# Swapping side chains on a minibinder against 8-oxo-dGTP diphosphatase

The starting design is a 72-residue, three-helix minibinder that rests its first two helices against a mostly helical patch of a bacterial 8-oxo-dGTP diphosphatase. All structures and binding effects described here come from computational prediction, not from laboratory measurement.

Target sequence: MIRTVVGILARAEKVLVGQRPEGKPYSGYWEFPGGKIEPDETAIDALRRELQEELDITVISAQPWFEHTHTYPDKTVLLEMWRVTAFSGEPLGKENQLLRWVTLPEMLELRLLEGNWPIIKKIKTLFSQQED

Starting binder: REVISEEAFENIRRNFVQALRYFYGNGELDEADAEYFLKALSKKFKRMSKERFQELKRVFEELLEEFRRRRR

Predicted structure:
């Protein structure tokens, strides 16, 4: 089982997603930022490292949110989801990825990885509690 | 009159089908989710032709009816 962290950055009912660059599997697909937790690394340290490497931001505060296990044909991935509630810097694609802040309806126009649906449902619920 | 790209249209169709299949397969499909996605689709009406909008709406509603029927 592969342990990963995923960071949910939200502003005004938008979330940050990045497009996988050319030369990688699933090039052109959009995903939430994050990555593998390294051996002897805590989840929060992995989150801070990945978001600095991918987005050039410094995480100020983040809260564990939920976990989801997704089974692909060749591997099982545990996604540890974190709400990034405060950060410094402005996100930019340090790994040559395009970045977008999108509402959930706008996300429907993007080519998404199938493993994202549990995350999207949780975000929908979160934003619905903030409606009006 | 705004027009979405062919790629965006196909992504919307694929995403609706994948979302419904995922939530149905996990027993997590509910009416609030269906209503949310239908409302999101209606907000895009001005950005697509009437024919494309009706196609997406029909596909979504037919799939949702199938899932409701199978639960009974």
């Amino acid at each position: 089982m592969i342990r990963t962290v995923v960071g949910i950055l939200a502003r005004a009912e938008k979330v940050l997603v990045g497009q996988r660059p050319e030369g990688k599997p699933y090039s052109g697909y959009w995903e939430f930022p994050g990555g593998k937790i390294e051996p002897d690394e805590t989840a929060i340290d992995a989150l801070r490292r990945e978001l600095q490497e991918e987005l050039d931001i410094t995480v100020i505060s983040a809260q564990p949110w939920f976990e989801h296990t997704h089974t692909y044909p060749d591997k099982t991935v545990l996604l540890e989801m974190w709400r990034v509630t405060a950060f410094s810097g402005e996100p930019l694609g340090k790994e040559n990825q395009l970045l977008r802040w999108v509402t959930l309806p706008e996300m429907l126009e993007l080519r998404l990885l199938e493993g994202n649906w549990p995350i999207i449902k949780k975000i929908k619920t979160l934003f619905s509690q903030q409606e009006d | 009159r705004e027009v979405i790209s062919e790629e965006a249209f196909e992504n919307i169709r694929r995403n609706f089908v994948q979302a419904l299949r995922y939530f149905y397969g996990n027993g997590e499909l509910d009416e609030a989710d269906a209503e949310y996605f239908l409302k999101a689709l209606s907000k895009k009406f001005k950005r697509m032709s009437k024919e494309r909008f009706q196609e997406l709406k029909r596909v979504f509603e037919e799939l949702l009816e199938e899932f409701r029927r199978r639960r009974r």

On binder helix 1, Asn11 and Asn15 hydrogen-bond to the target backbone from Leu108 to Leu110, while Gln18, Ala19, Tyr22 and Phe23 gather around target Trp117. On helix 2, Tyr36 and Ala40 lie against target Leu104 and Pro105, respectively. Salt bridges link binder Lys44 and Arg47 to target Glu109, binder Glu28 to target Lys121, and binder Asp33 to target Lys121 and Lys124.

Every swap is in the binder. Each candidate is built from and compared with the reference, meaning the best design so far.

## Candidate 1: valine in place of Ile12, methionine in place of Tyr36

This pair ranks about level with the start and is not kept. The smaller Val12 preserves both the backbone hydrogen bond to target Leu108 and the contact with target Glu109. Met36 gives up the tyrosine's packing against target Leu104 and Lys124. The contacts leave it unclear why that loss carries no net cost.

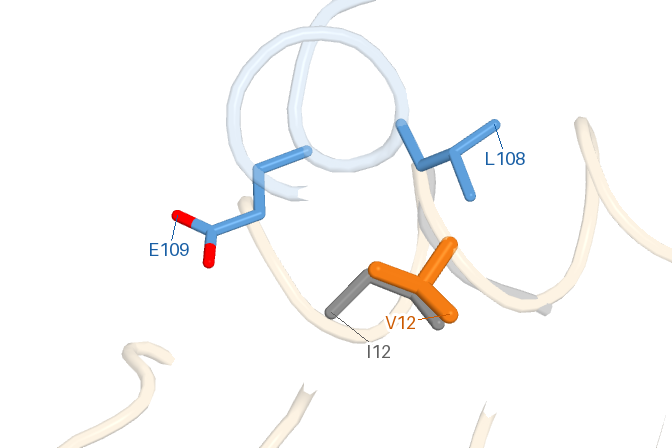
Valine in place of Ile12 beside target Leu108 and Glu109, with the old side chain gray, the new one orange and target residues blue. Only one of the repeated predictions is pictured each time, with dashes for its possible hydrogen bonds; the text counts only contacts that most of the models share.

## Candidate 2: glutamine in place of Glu7, tyrosine in place of Glu28, leucine in place of Tyr36

The calculation disfavors this candidate, so the start remains the reference. It cannot be placed reliably on the target, leaving only the old contacts to reason from. Glu7 merely grazes target Arg111, so losing Glu28's salt bridge to target Lys121 or the ring at position 36 seems a likelier cause.

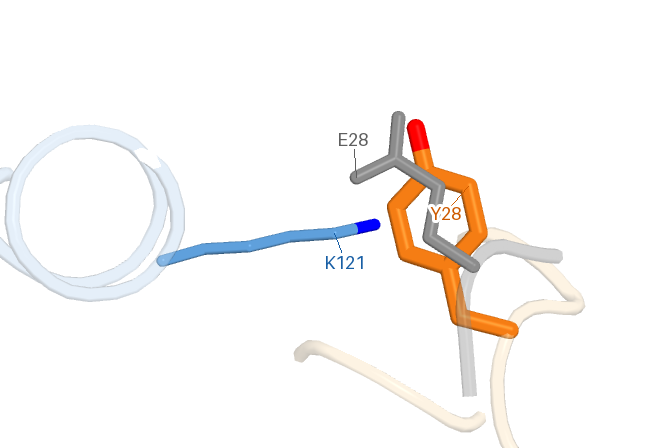
Tyrosine in place of Glu28, shown with target Lys121.

## Candidate 3: threonine in place of Ala8, glutamate in place of Lys44

Predicted binding is essentially unchanged, and neither swap is adopted. Lys44's hydrogen bond to the target Pro105 backbone disappears, and its salt bridge with target Glu109 becomes a meeting of like charges. Thr8, however, rests against Glu109, which alanine hardly reaches. The two effects may offset each other.

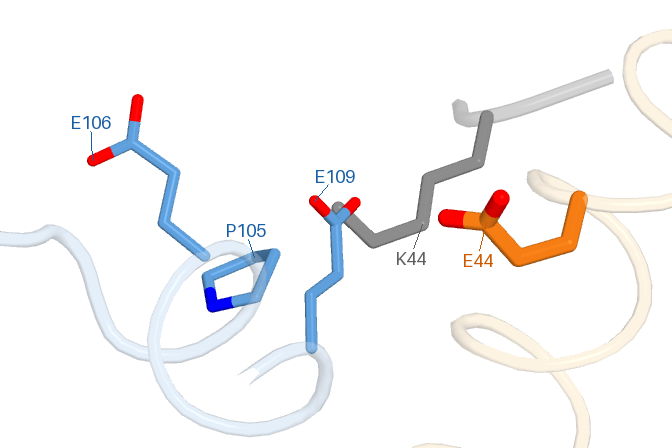
Glutamate in place of Lys44 near target Pro105, Glu106 and Glu109.

## Candidate 4: leucine in place of Phe23, phenylalanine in place of Tyr36, leucine in place of Ala40

This candidate is predicted to bind much more tightly and becomes the reference, carrying all three swaps forward. Where Ala40 reaches only target Pro105, Leu40 also covers Leu104 and Leu108. Phe36 retains the ring's contacts with target Leu104 and Lys124, and Leu23 adds target Pro118 to the existing Trp117 and Lys121 contacts.

Binder Gln18 and Tyr22 also gain hydrogen bonds to target Trp117 and His70, respectively, although Glu28 loses its salt bridge. Burying more of the target's leucine patch is a plausible explanation, but no single swap can claim the gain.

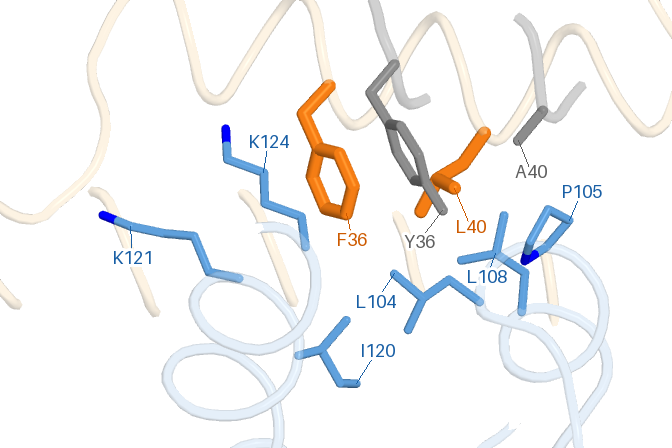
Phenylalanine in place of Tyr36 and leucine in place of Ala40, with target Leu104, Pro105, Leu108 and Lys124.

## Candidate 5: histidine in place of Phe16, methionine in place of Ala19, arginine in place of Phe36, glycine in place of Leu40

These swaps are predicted to destabilize the complex greatly and are dropped. His16 and Met19 still touch target Leu108 and Trp117, respectively, but Arg36 and Gly40 make no lasting contact. Uncovering the nonpolar patch around target Leu104 probably hurts, and glycine's flexibility may also weaken helix 2.

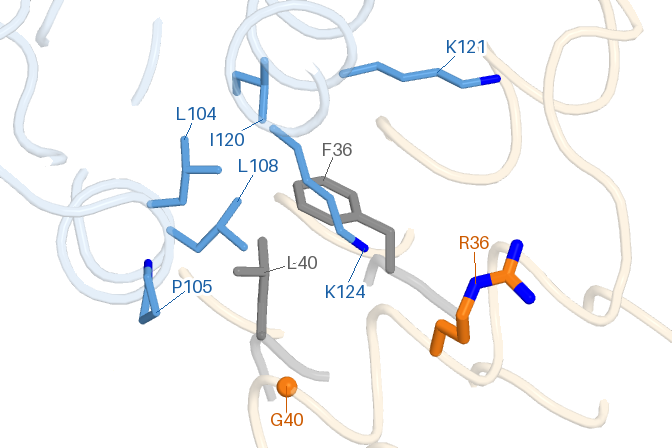
Arginine in place of Phe36 and glycine in place of Leu40, with target Leu104, Pro105, Leu108 and Lys124.

## Candidate 6: arginine in place of Ile12, arginine in place of Lys44, lysine in place of Arg47

The candidate ranks far worse, and the reference stands. No dependable bound arrangement emerges. Positions 44 and 47 stay positive, but their altered reach could disturb the salt bridges to target Glu109. Arg12 also puts a long, charged side chain where isoleucine meets target Leu108, which may be a poor fit.

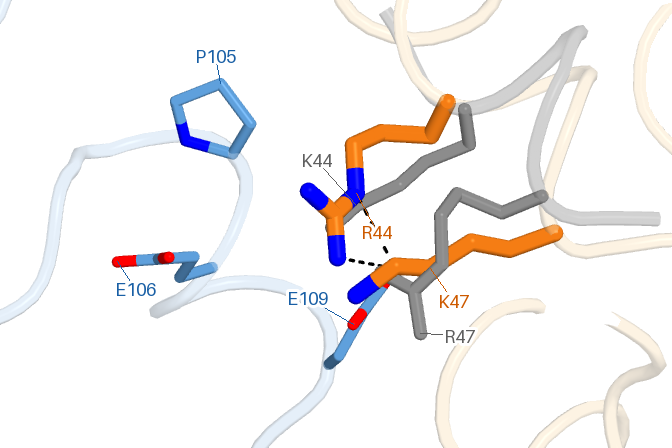
Arginine in place of Lys44 and lysine in place of Arg47, with target Pro105, Glu106 and Glu109.

## Candidate 7: phenylalanine in place of Asn11, alanine in place of Ile12, asparagine in place of Gln18, arginine in place of Glu28

This set is computed to be highly unfavorable and is discarded. The binder's position is uncertain, but the old contacts suggest several liabilities. Phenylalanine cannot reproduce Asn11's hydrogen bond to the target Glu109 backbone, the shorter Ala12 and Asn18 may miss their partners, and Arg28 could repel target Lys121.

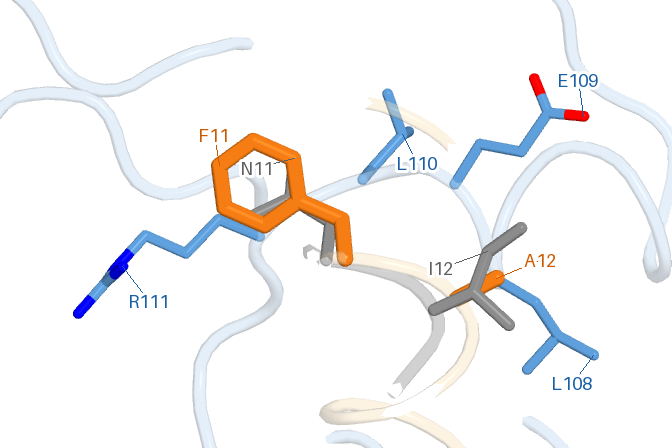
Phenylalanine in place of Asn11 and alanine in place of Ile12, with target Leu108 through Arg111.

## Candidate 8: valine in place of Ile12, histidine in place of Phe16, serine in place of Ala32, glutamate in place of Phe45

The calculation favors this combination, and all four swaps enter the reference. Val12 trades packing against target Leu108 for a backbone hydrogen bond to it, while His16 touches that leucine as phenylalanine does. Position 32 still only brushes target Lys124, and position 45 stays off the interface. Binder Tyr22 regains contact with target Trp117, but these modest shifts do not clearly explain the improvement.

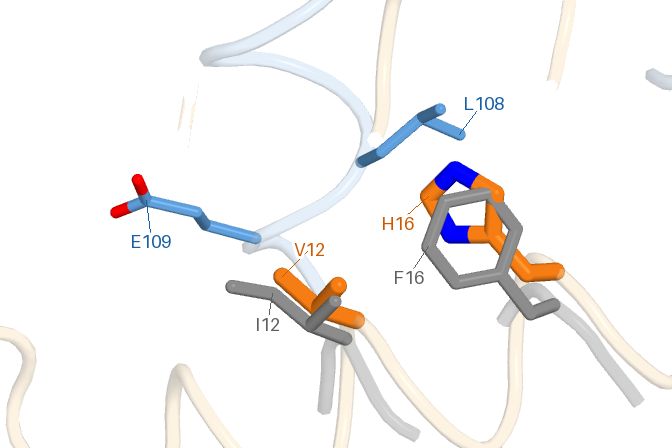
Valine in place of Ile12 and histidine in place of Phe16, beside target Leu108 and Glu109.

## Candidate 9: glutamate in place of Gln18, tryptophan in place of Tyr22, glutamate in place of Asp33

Here the design is predicted to bind more weakly, so nothing carries over. In the reference, Tyr22 hydrogen-bonds to target His68 and His70. Trp22 keeps much of the packing but forms neither bond, suggesting that a larger ring cannot stand in for a well-placed hydroxyl. Glu33 also loses the salt bridge to target Lys121, while Glu18 stays against target Trp117.

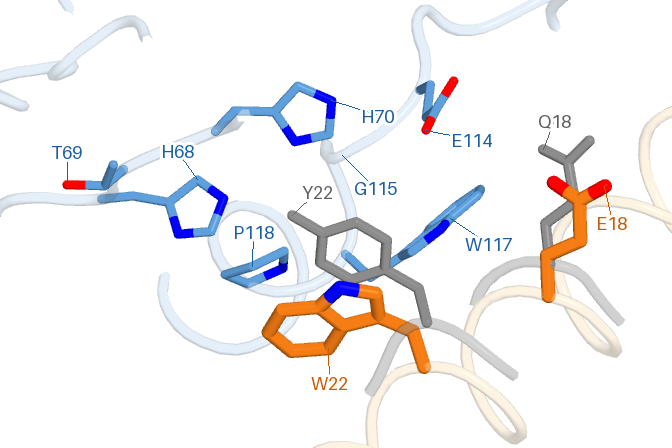
Tryptophan in place of Tyr22 and glutamate in place of Gln18, with target His68, His70, Trp117 and Pro118.

## Candidate 10: tyrosine in place of Ile4, phenylalanine in place of Tyr22, phenylalanine in place of Lys44

Much weaker binding is predicted, and the reference is retained. Without the hydroxyl, Phe22 loses the hydrogen bonds to both target histidines, and it no longer touches target Trp117. Phe44 lies against target Pro105 and Leu108 but forfeits lysine's hydrogen bond and salt bridge. These polar losses may outweigh Tyr4's new hydrogen bond to target Glu109.

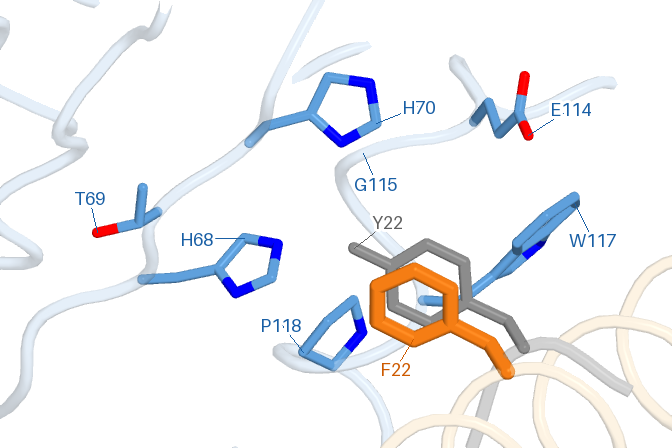
Phenylalanine in place of Tyr22, with target His68, His70, Trp117 and Pro118.

## Candidate 11: tyrosine in place of Asn15, leucine in place of Tyr22, glutamate in place of Phe36

Strongly disfavored by the calculation, this candidate is set aside. Its placement is too uncertain to read contacts from. Bulky Tyr15 probably cannot copy asparagine's hydrogen bonds to the target backbone, Leu22 has no polar group for the target histidines, and Glu36 brings charge toward nonpolar target Leu104.

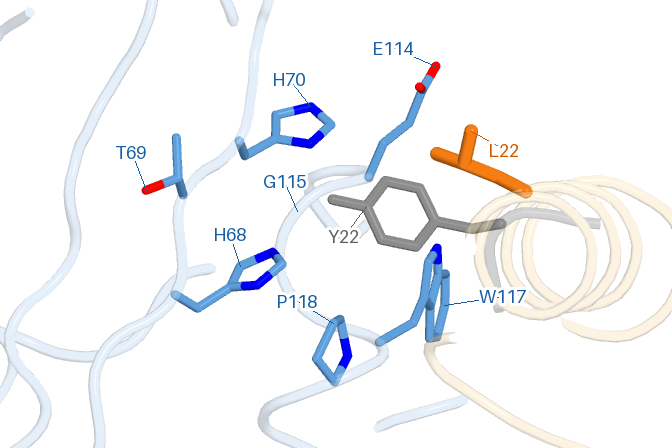
Leucine in place of Tyr22, overlaid on the reference's pose, with target His68, His70, Trp117 and Pro118.

## Candidate 12: leucine in place of Ile4, glutamate in place of Gln18

Together these swaps are predicted to stabilize the complex, giving a new reference. Both keep their old partners, target Glu109 for Leu4 and target Trp117 for Glu18. Nearby, binder Arg14 gains a hydrogen bond to the target Leu112 backbone and settles against Trp117.

Glu18 sits one helical turn from Arg14 and might help orient it. However, the same swap appears in the disfavored candidate 9, so it does not guarantee a gain.

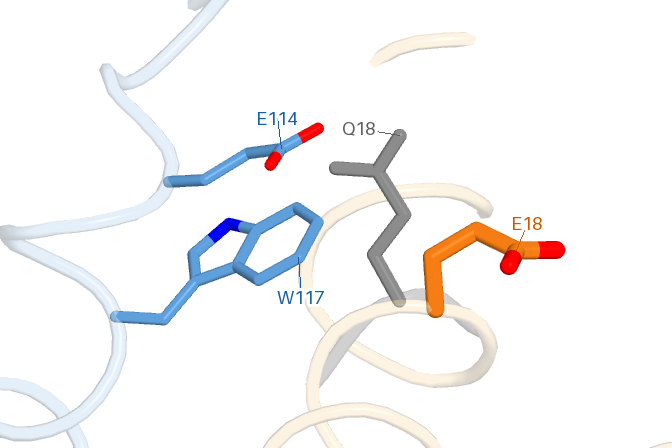
Glutamate in place of Gln18 beside target Glu114 and Trp117.

## Candidate 13: arginine in place of Glu35, arginine in place of Lys39

The ranking hardly moves, and the reference stays. Neither helix 2 position holds a lasting target contact before or after, which may be why even a charge reversal is tolerated.

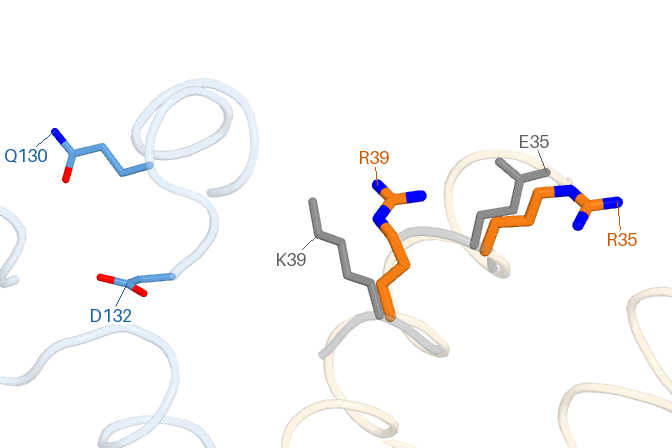
Arginine in place of both Glu35 and Lys39, with target Gln130 and Asp132.

## Candidate 14: methionine in place of Leu23, arginine in place of Lys39, alanine in place of Lys43, valine in place of Leu63

The set is computed to be roughly neutral and is not retained. Met23 keeps leucine's contact with target Lys121 but loses Pro118, and the other three positions remain off the interface. Position 23 appears to accept more than one hydrophobic shape.

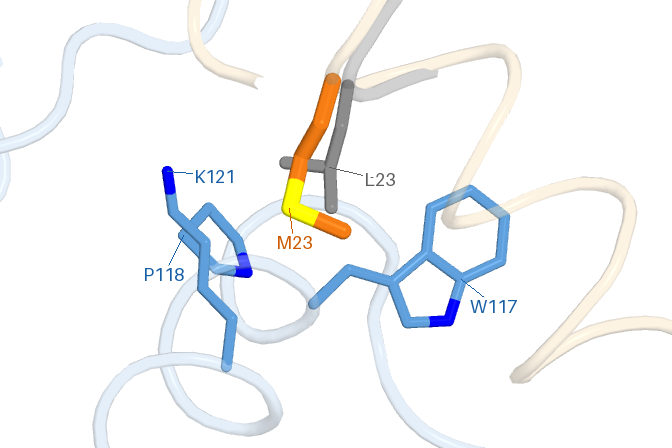
Methionine in place of Leu23 near target Trp117, Pro118 and Lys121.

## Candidate 15: tyrosine in place of Phe9, serine in place of Arg21, glycine in place of Glu28

This candidate ranks much worse and is dropped. Loop residue Glu28 hydrogen-bonds to target His68 and, through its backbone, to target Lys121, whereas Gly28 only skims the lysine. Binder Arg14 also loses its hold on target Leu112 and Trp117. A looser loop could be responsible, though positions 9 and 21 may matter indirectly despite making no steady contact.

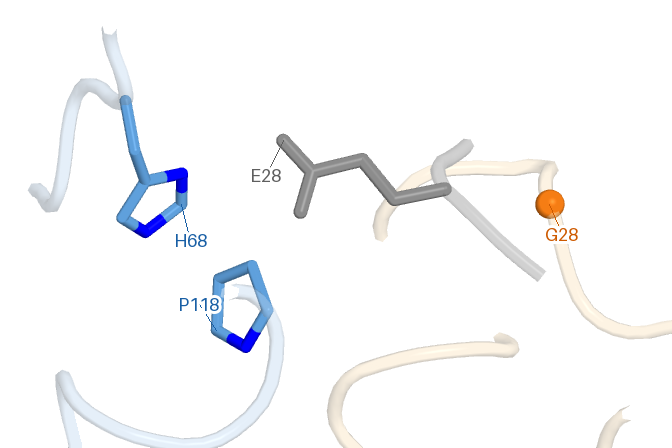
Glycine in place of Glu28, with target His68 and Pro118.

## Candidate 16: threonine in place of Ser32, asparagine in place of Arg47

A large destabilization of the complex is predicted, so both swaps are rejected. Asn47, shorter and uncharged, loses the salt bridge to target Glu109. Thr32 bonds to target Lys124 through its backbone, where serine now uses its side chain. Binder Arg14 again lets go of target Leu112 and Trp117. The missing charge pair is a reasonable suspect, but it is not tested alone.

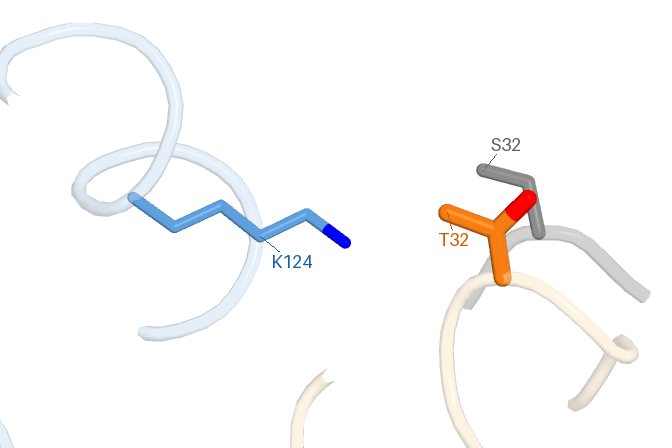
Threonine in place of Ser32 beside target Lys124.

## Candidate 17: leucine in place of Ala19, proline in place of Lys50

The pair is computed to be unfavorable, leaving the reference unchanged. Leu19 touches target Trp117 as alanine does, but Arg14's packing and Asn15's hydrogen bond to that tryptophan vanish. The larger side chain may crowd these binder neighbors, or Pro50, which makes no steady target contact, may alter helix 3.

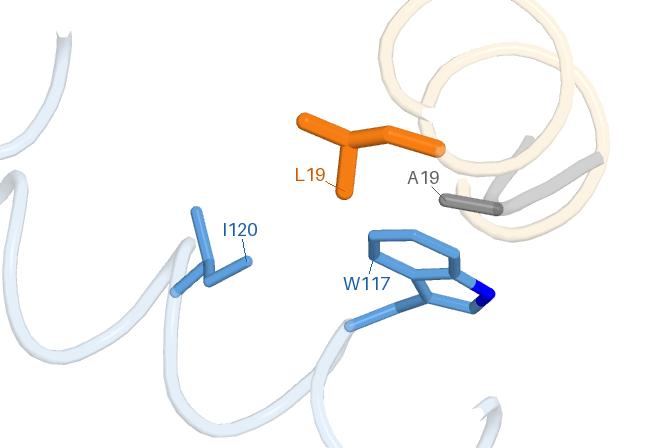
Leucine in place of Ala19 near target Trp117 and Ile120.

## The resulting design

Candidate 12 is the best overall, ranking far better than the start with a confidently predicted interface. It combines Leu23, Phe36 and Leu40 from candidate 4, Val12, His16, Ser32 and Glu45 from candidate 8, and its own Leu4 and Glu18.

Final binder: REVLSEEAFENVRRNHVEALRYLYGNGELDESDAEFFLKLLSKKEKRMSKERFQELKRVFEELLEEFRRRRR

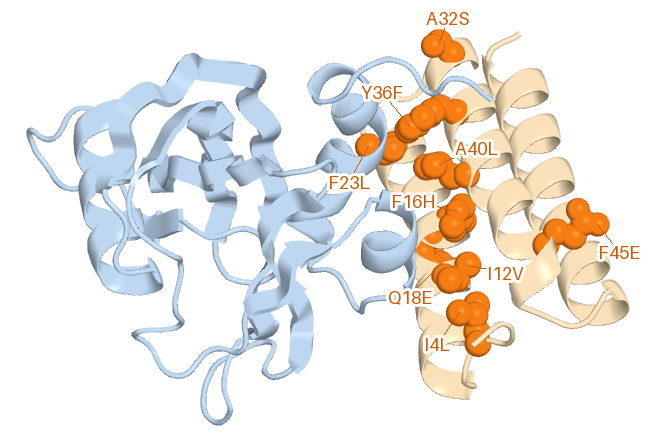
The whole final complex, with the target pale blue, the binder pale orange and side chains that differ from the start as orange spheres.

## What this target wants from a binder

Because the swaps come in groups, preferences at single positions are inferences. The predictions favor hydrophobic cover over target Leu104 and Leu108, supplied by binder Phe36 and Leu40, and a nonpolar residue at position 23 near target Pro118 and Lys121. Around target Trp117, they favor a small Ala19 with Arg14 and Glu18 alongside.

The favored designs also keep specific polar groups: binder Asn11 and Asn15 for the target backbone, Tyr22 for target His68 and His70, and acidic Glu28 and Asp33 near target His68 and Lys121. Binder Lys44 and Arg47 pair with target Glu109, although one candidate tolerates a charge reversal at 44.

Binder positions 35, 39 and 43 appear permissive. The predictions disfavor combinations that put charge at 36, glycine at 28 or 40, or aromatic rings at 11 or 15, as well as those that remove Tyr22's hydroxyl or Arg47's positive charge.